The target is 2-amino-4-hydroxy-6-hydroxymethyldihydropteridine pyrophosphokinase from Bacteroidales.

Target sequence: MNKALLCIGTNEDTETNLRLCHQLLNSSFGEISYSDTSVTTPYGAHYKNDFLNQLAVVYTDQDKEKVHLQLKSIERQMGRESHDKEKGIVKIDIDLVIWNDEVLKPADISRRYIADLLPSLKK

Starting nanobody (VHH), numbered sequentially along the chain: QWQLVESGGGLVQAGGSLRLSCTASGFIFTRLELGWYRQTAGNEREWVAFINTRSRTKYADSVKGRFTISRDNAKNTVYLQMNSLKPEDTAVYYCAAIGLYVLYLSWGQGTPVTVSS

Predicted starting complex, target first:
Amino acid sequence: MNKALLCIGTNEDTETNLRLCHQLLNSSFGEISYSDTSVTTPYGAHYKNDFLNQLAVVYTDQDKEKVHLQLKSIERQMGRESHDKEKGIVKIDIDLVIWNDEVLKPADISRRYIADLLPSLKK
Amino acid sequence: QWQLVESGGGLVQAGGSLRLSCTASGFIFTRLELGWYRQTAGNEREWVAFINTRSRTKYADSVKGRFTISRDNAKNTVYLQMNSLKPEDTAVYYCAAIGLYVLYLSWGQGTPVTVSS
Repeated sequence: MNKALLCIGTNEDTETNLRLCHQLLNSSFGEISYSDTSVTTPYGAHYKNDFLNQLAVVYTDQDKEKVHLQLKSIERQMGRESHDKEKGIVKIDIDLVIWNDEVLKPADISRRYIADLLPSLKK
Repeated sequence: QWQLVESGGGLVQAGGSLRLSCTASGFIFTRLELGWYRQTAGNEREWVAFINTRSRTKYADSVKGRFTISRDNAKNTVYLQMNSLKPEDTAVYYCAAIGLYVLYLSWGQGTPVTVSS
């Protein structure tokens, strides 16, 4: 049984996209829990809108590489396009940041909203 | 109540060295993963170095070869040895602890480092 911490973010149609993201994640993973959400203002002027952020913890028997591919598949299903970044639009981002006892993305872990959201995760 | 307390910051000339320490209390230290981050005014905290429960390390590209993170589990302490310091390393340095069994992230109050040219 593997444990994965996901960081979910969206800055477009945020309530709708987060709801769709939940549907797809719930279909892909049998054991998943979500934190509260948090709105953050992005650094710099590149992004046009505030982000709606949420954490999720997944328990799965699948390996890390399979989970990564599933997350990328969900992003594609939700219509994430390569040119969206040029427009400052993130329909959905789902990042795998912790896998079991390994922090995969220490730079991302420092985001202030993560510390705020971690206590709201159900174990 | 858990705490992280950084120490060892100060003023140093470019090319010099400092050793930062961060002592943890109230944690099961051997279950923590630990990191050093730094921050300048008006910017996000920048990741510097990270060490897991098995003492495997990762470094930001800007500090590779100059900085070394280590841990002493008997003293509940994580260190950052900073060598060949540059003015660009001037920042407030923060210790972070990440619990992976019960997910949490905790920060110290920071220790300022100034590297003069």

All structures and effects on binding described here are computed predictions, not measurements.

## Variant 1: L105→W

The change L105→W, in the binder's CDR3 loop, is predicted to weaken binding relative to the starting design, our reference. The leucine rests against target I109, whereas the tryptophan variant cannot be placed reliably. Its double ring may be too bulky for this site.

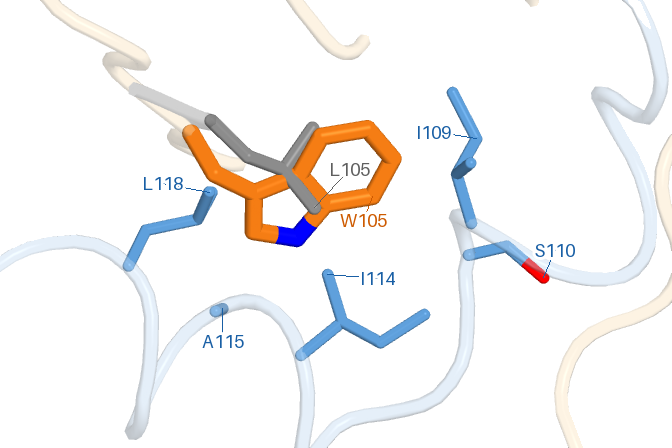
L105→W near target I109, A115 and L118, with the old side chain gray, the new one orange and target residues blue. Each close-up shows one of several predicted models, with close polar atoms joined by dashes; some don't hold up in repeat predictions, and the text doesn't count them.

## Variant 2: L105→Y

With L105→Y, the nanobody is less likely to bind, by the model. No dependable structure shows what becomes of the contact with target I109. Tyrosine is smaller than tryptophan, but its rigid ring may still be a poor substitute for a branched chain.

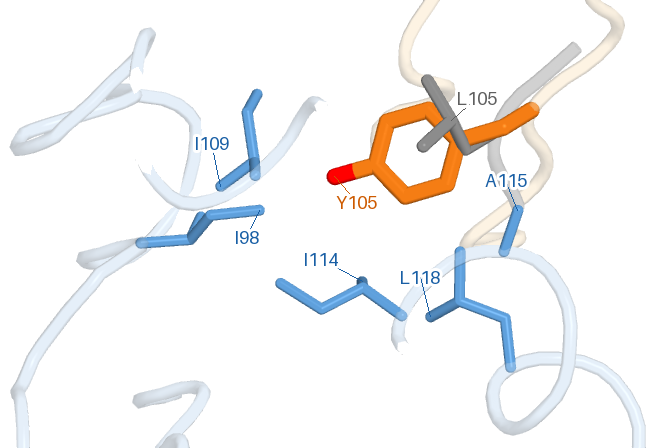
L105→Y beside target I98, I109 and L118.

## Variant 3: L100→K

Elsewhere in CDR3, L100→K is predicted to destabilize the complex greatly. The leucine touches target I98 and D101, and its backbone hydrogen-bonds to target K3. The variant's placement is uncertain, but a positive charge plausibly suits neither the nonpolar I98 nor the like-charged K3.

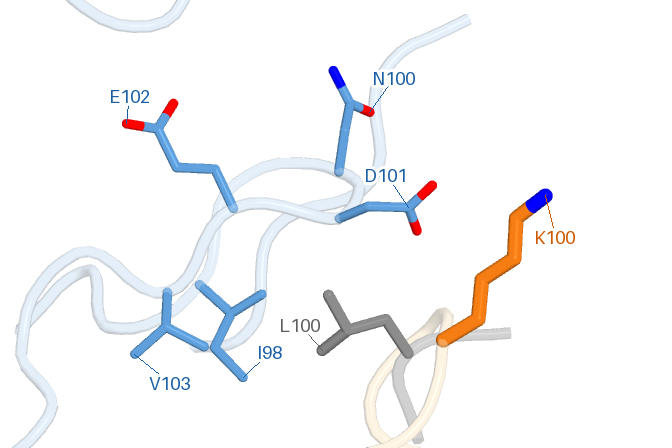
L100→K with target I98, N100 and D101.

## Variant 4: L105→H

The model makes the L105→H variant less likely to bind. Leucine's nonpolar contact with target I109 gives way to an unresolved arrangement. Histidine is the smallest ring tried here so far, which suggests that shape or polarity matters as well as bulk.

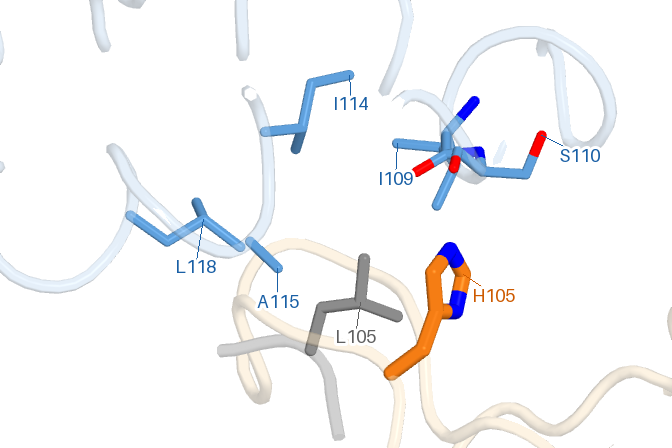
L105→H, laid onto the reference pose, near target I109, S110 and A115.

## Variant 5: L105→F

Weaker binding is predicted for L105→F. Phenylalanine is nonpolar, like the leucine that meets target I109, yet it yields no trustworthy binding geometry. Since polar and nonpolar rings all fall short, shape is the likeliest common cause. The reference keeps L105.

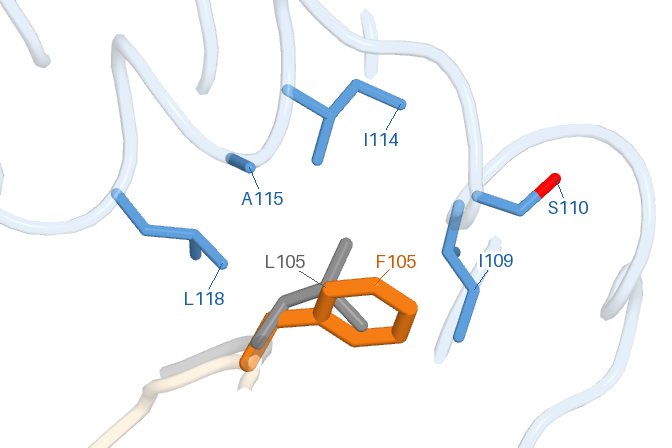
L105→F alongside target I109, I114 and A115.

## Variant 6: L103→N

The CDR3 change L103→N leaves predicted binding about the same. Leucine lies against target K3, while asparagine only grazes target K123. The binder shifts, bringing its L100 against target K3 and its E33 against target E102, though other contacts lapse. These exchanges may cancel out, and the reference stands.

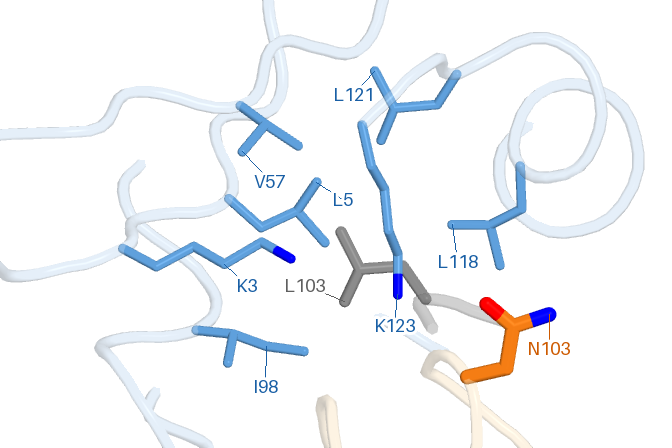
L103→N with target K3, L121 and K123.

## Variant 7: L100→K and L105→Y

Together, L100→K and L105→Y are predicted to weaken binding sharply. The leucines that meet target I98 and I109 are both replaced, and the model finds no convincing way to seat the binder. Each change is unfavorable alone, and neither appears to rescue the other.

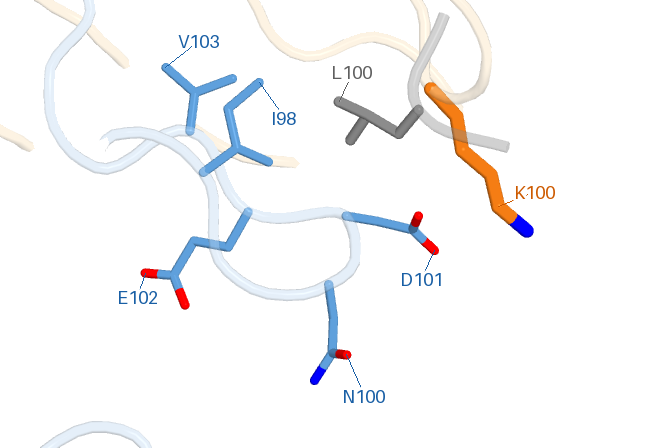
The L100→K change of this pair, near target I98, N100 and D101.

## Variant 8: K58→V

In CDR2, K58→V is predicted to destabilize the complex. The lysine forms a salt bridge with target E102, hydrogen-bonds to the backbone of target V103 and leans on target P106. Valine's short, uncharged side chain can supply neither polar interaction. That probably explains the loss, although the variant's own geometry is uncertain.

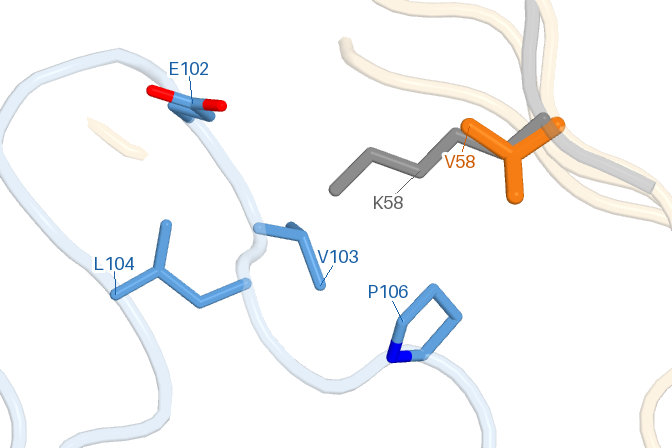
K58→V beside target E102, V103 and P106.

## Variant 9: L100→F

L100→F is predicted to strengthen binding greatly, and this variant becomes the reference. Where leucine touches target I98 and D101, phenylalanine spreads across target K3, A4, L5, I98 and N100. A broad, nonpolar ring seems well suited to this surface, formed mostly by strands.

The binder also shifts, so the benefit may extend beyond the ring. Its Y104 gains contact with target L5 and L118, while its L105 leaves target I109.

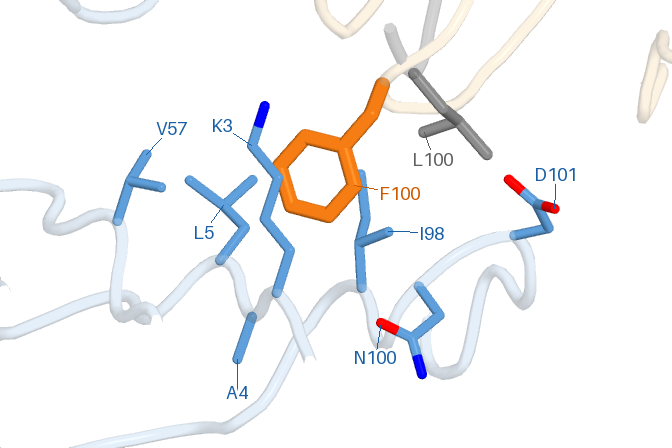
L100→F among target K3, A4, L5, I98 and N100.

## Variant 10: F50→L and Y104→I

Combining F50→L in CDR2 with Y104→I in CDR3 makes binding less likely, by the model, and neither change is kept. Binder L50 preserves the contacts with target V103 and P106. Binder Y104, however, meets target L5, V57, L118 and L121 and hydrogen-bonds to the backbone of K122, whereas isoleucine merely brushes L118. The contacts point toward position 104, but the paired changes cannot be separated.

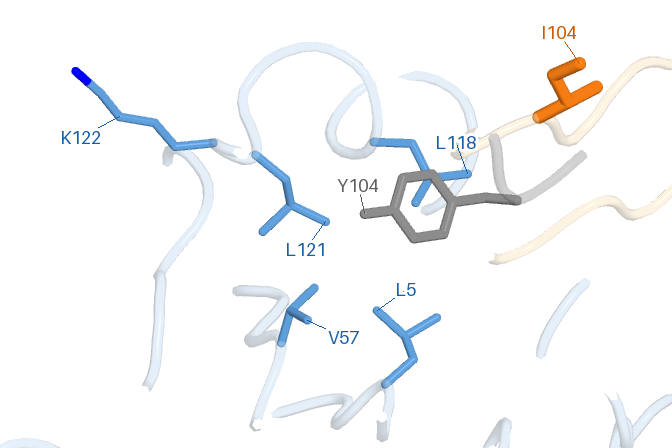
Y104→I with target L5, V57, L118, L121 and K122.

## Variant 11: E33→I

The CDR1 change E33→I is predicted to stabilize the complex and is carried forward. Glutamate touches target V103 and hydrogen-bonds to its backbone. Isoleucine instead sits against target D101, and the binder moves so that its N52 hydrogen-bonds to that aspartate. Removing a negative charge near the target's acidic D101 and E102 may outweigh the hydrogen bonds given up.

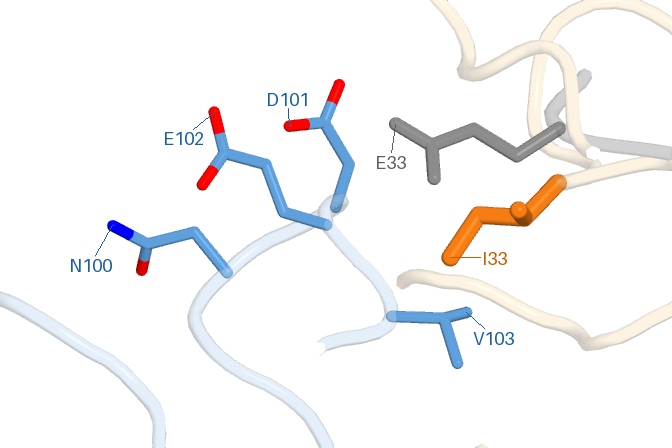
E33→I near target D101, E102 and V103.

## Variant 12: V102→A and Y104→R

With V102→A and Y104→R in CDR3, the nanobody is more likely to bind, by the model, and both changes enter the reference. Valine has no consistent target partner, whereas the alanine's backbone hydrogen-bonds to target K122. Binder Y104 by now only skims target L118, as does the arginine replacing it.

Elsewhere, binder Y37 and I98 gain contact with target I109, and binder T53 with target D101, while F100 loses some contacts. The benefit may be indirect and cannot be assigned to either change alone.

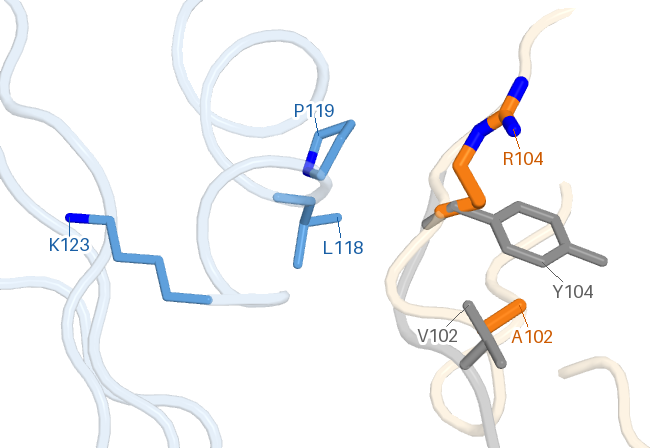
V102→A and Y104→R with target L118, P119 and K123.

## Variant 13: A102→T and L103→Y

Predicted binding is essentially unchanged by A102→T with L103→Y, so the reference stays. Threonine lacks alanine's backbone hydrogen bond to target K122. Leucine lies against target L118, L121 and K122, but tyrosine settles among target K3, L5, I98 and N100, hydrogen-bonding to the backbones of K3 and N100. Binder F100 meanwhile loses its packing against target K3 and A4, suggesting that the rings compete for one surface.

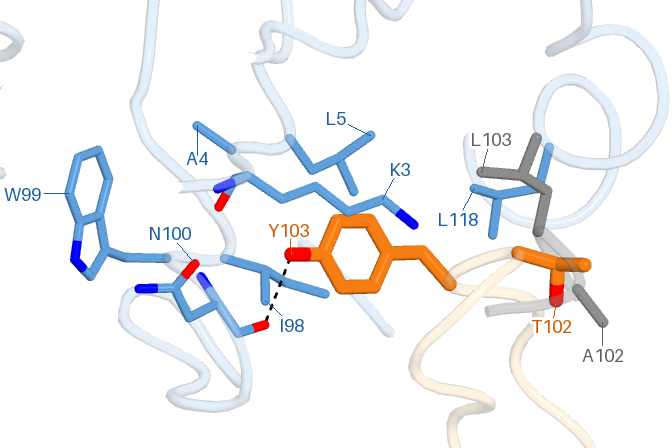
A102→T and L103→Y among target K3, L5, I98, N100 and L118.

## Variant 14: L103→Y

On its own, L103→Y is predicted to strengthen binding, giving a new reference. Tyrosine retains leucine's contacts with target L118, L121 and K122, extends to K3 and V57, and hydrogen-bonds to target K3 and Y59. A ring with a polar tip appears to suit this nonpolar patch edged by hydrogen-bonding partners. Variant 13 differs only in having T102, so threonine seems to mask the benefit there.

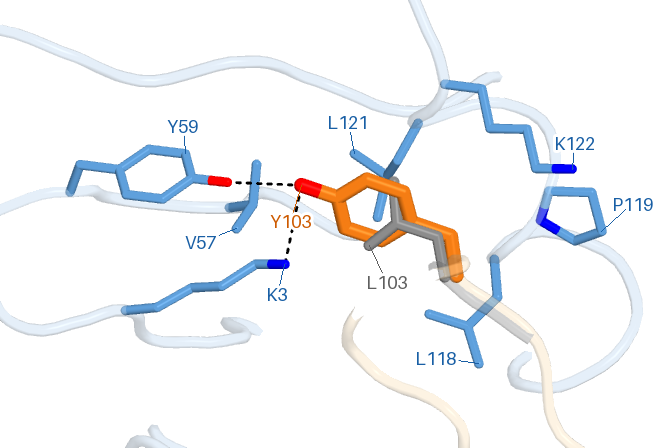
L103→Y with target K3, V57, Y59, L118 and L121.

## Variant 15: Y103→F

Y103→F, which removes only a hydroxyl group, is predicted to destabilize the complex severely. The hydrogen bonds to target K3 and Y59 disappear, and the ring leaves target L118, L121 and K122 for A4, L5 and I98. Binder F100 also loses target A4. The hydroxyl probably holds the ring in place, and the reference keeps Y103.

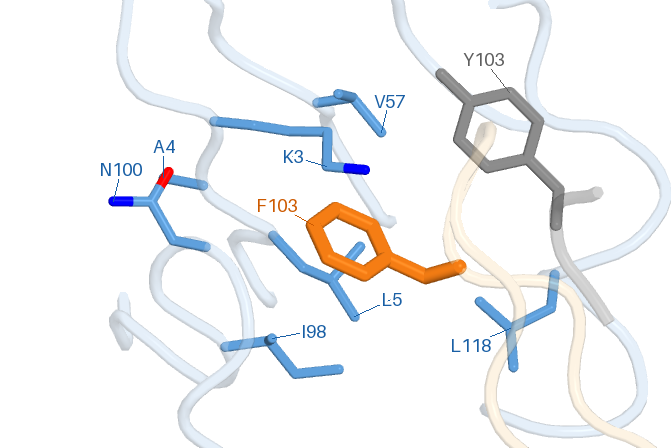
Y103→F near target K3, A4, L5, V57 and I98.

## Variant 16: A102→G and L105→Q

The pair A102→G and L105→Q makes the nanobody far less likely to bind, by the model. Alanine's faint contact with target K122 is lost. Leucine rests on target I109 and A115; glutamine keeps A115 but exchanges the I109 packing for a hydrogen bond to that residue's backbone. Reduced nonpolar contact, a loop loosened by glycine, or both could be responsible.

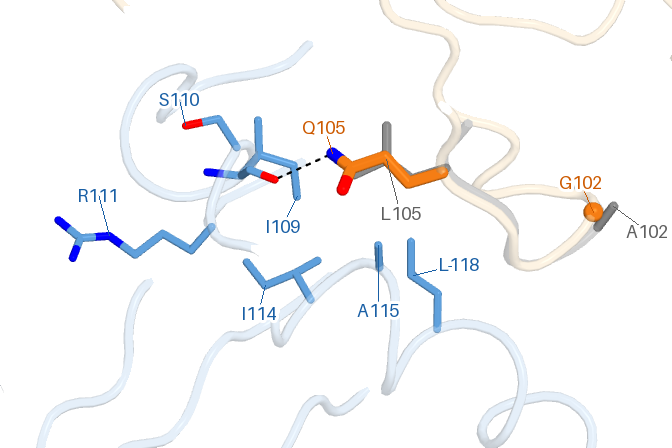
A102→G and L105→Q, with target I109, S110 and A115.

## Variant 17: F100→D and A102→I

F100→D combined with A102→I is predicted to weaken binding. Aspartate keeps the backbone hydrogen bond to target K3 but loses the ring's packing across target K3, A4, L5, V57 and I98. Isoleucine gains contact with target P119, L121 and K122. That may partly offset the missing ring, though neither change is tested alone and neither is kept.

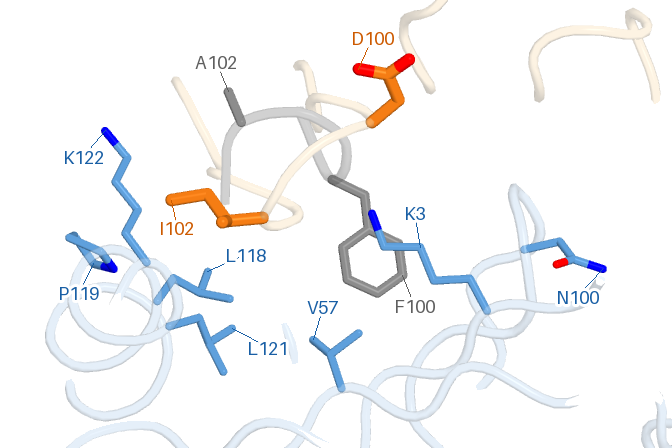
F100→D and A102→I with target K3, V57, P119, L121 and K122.

## Variant 18: R54→H

In CDR2, R54→H has little effect on the predicted stability of the complex. Arginine's salt bridge with target D101 becomes a hydrogen bond from histidine. A polar partner for this aspartate may be sufficient, and the reference retains R54.

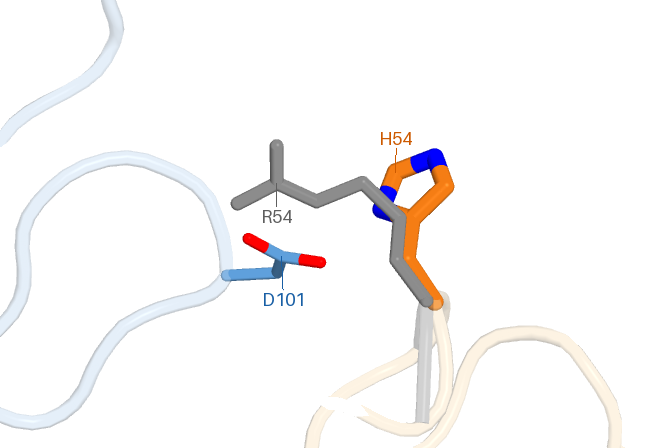
R54→H beside target D101.

## Variant 19: A102→V

Restoring valine through A102→V leaves the nanobody about as likely to bind, by the model, and A102 stays. Either residue makes only glancing contact with target K122. This hints that Y104→R contributes to the gain in variant 12, although the neighboring residue 103 differs between the two comparisons.

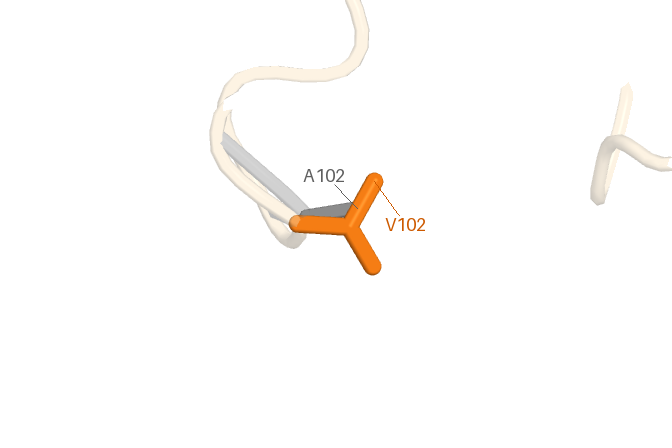
A102→V, with no target residue close enough to be drawn.

## The final design and what the target favors

The best design overall is variant 14, which carries E33→I, L100→F, V102→A, L103→Y and Y104→R. It is predicted to bind far more strongly than the starting design, and its interface is modelled with confidence.

Final sequence: QWQLVESGGGLVQAGGSLRLSCTASGFIFTRLILGWYRQTAGNEREWVAFINTRSRTKYADSVKGRFTISRDNAKNTVYLQMNSLKPEDTAVYYCAAIGFYAYRLSWGQGTPVTVSS

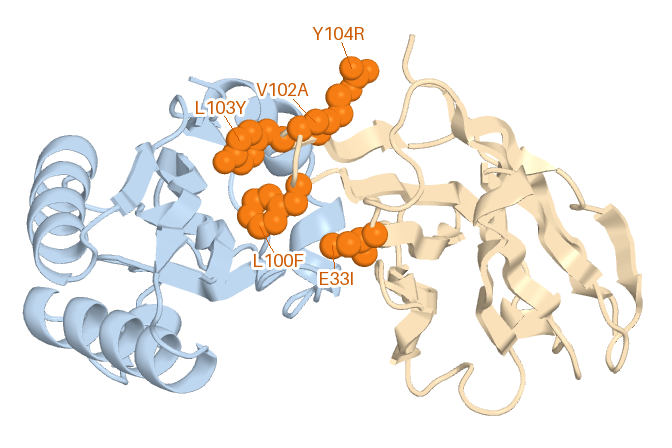
The whole final complex, with the target pale blue, the binder pale orange and side chains that differ from the start as orange spheres.

The predictions favor a CDR3 with a distinct side chain for each part of the target. Binder position 100 does best with phenylalanine, which covers the target strands around L5, V57 and I98. Position 103 favors tyrosine, whose ring meets target L118 and L121 while its hydroxyl reaches K3 and Y59. Position 105 favors a branched, nonpolar leucine against target I109 and A115. Position 102 accepts alanine or valine.

Around the target's acidic D101 and E102, the model prefers isoleucine to glutamate at binder position 33, favors lysine at 58, and accepts arginine or histidine at 54. Binder N52 and T53 add hydrogen bonds to target D101, while binder Y37, W47, F50 and W107 cover the region of target P106 and S110, though none of these is varied alone.

The predictions argue against a charge at binder position 100, a ring at 105, exchanging K58 for valine, and removing the hydroxyl of Y103. They also favor checking neighboring CDR3 changes both separately and together, since one can alter where another sits.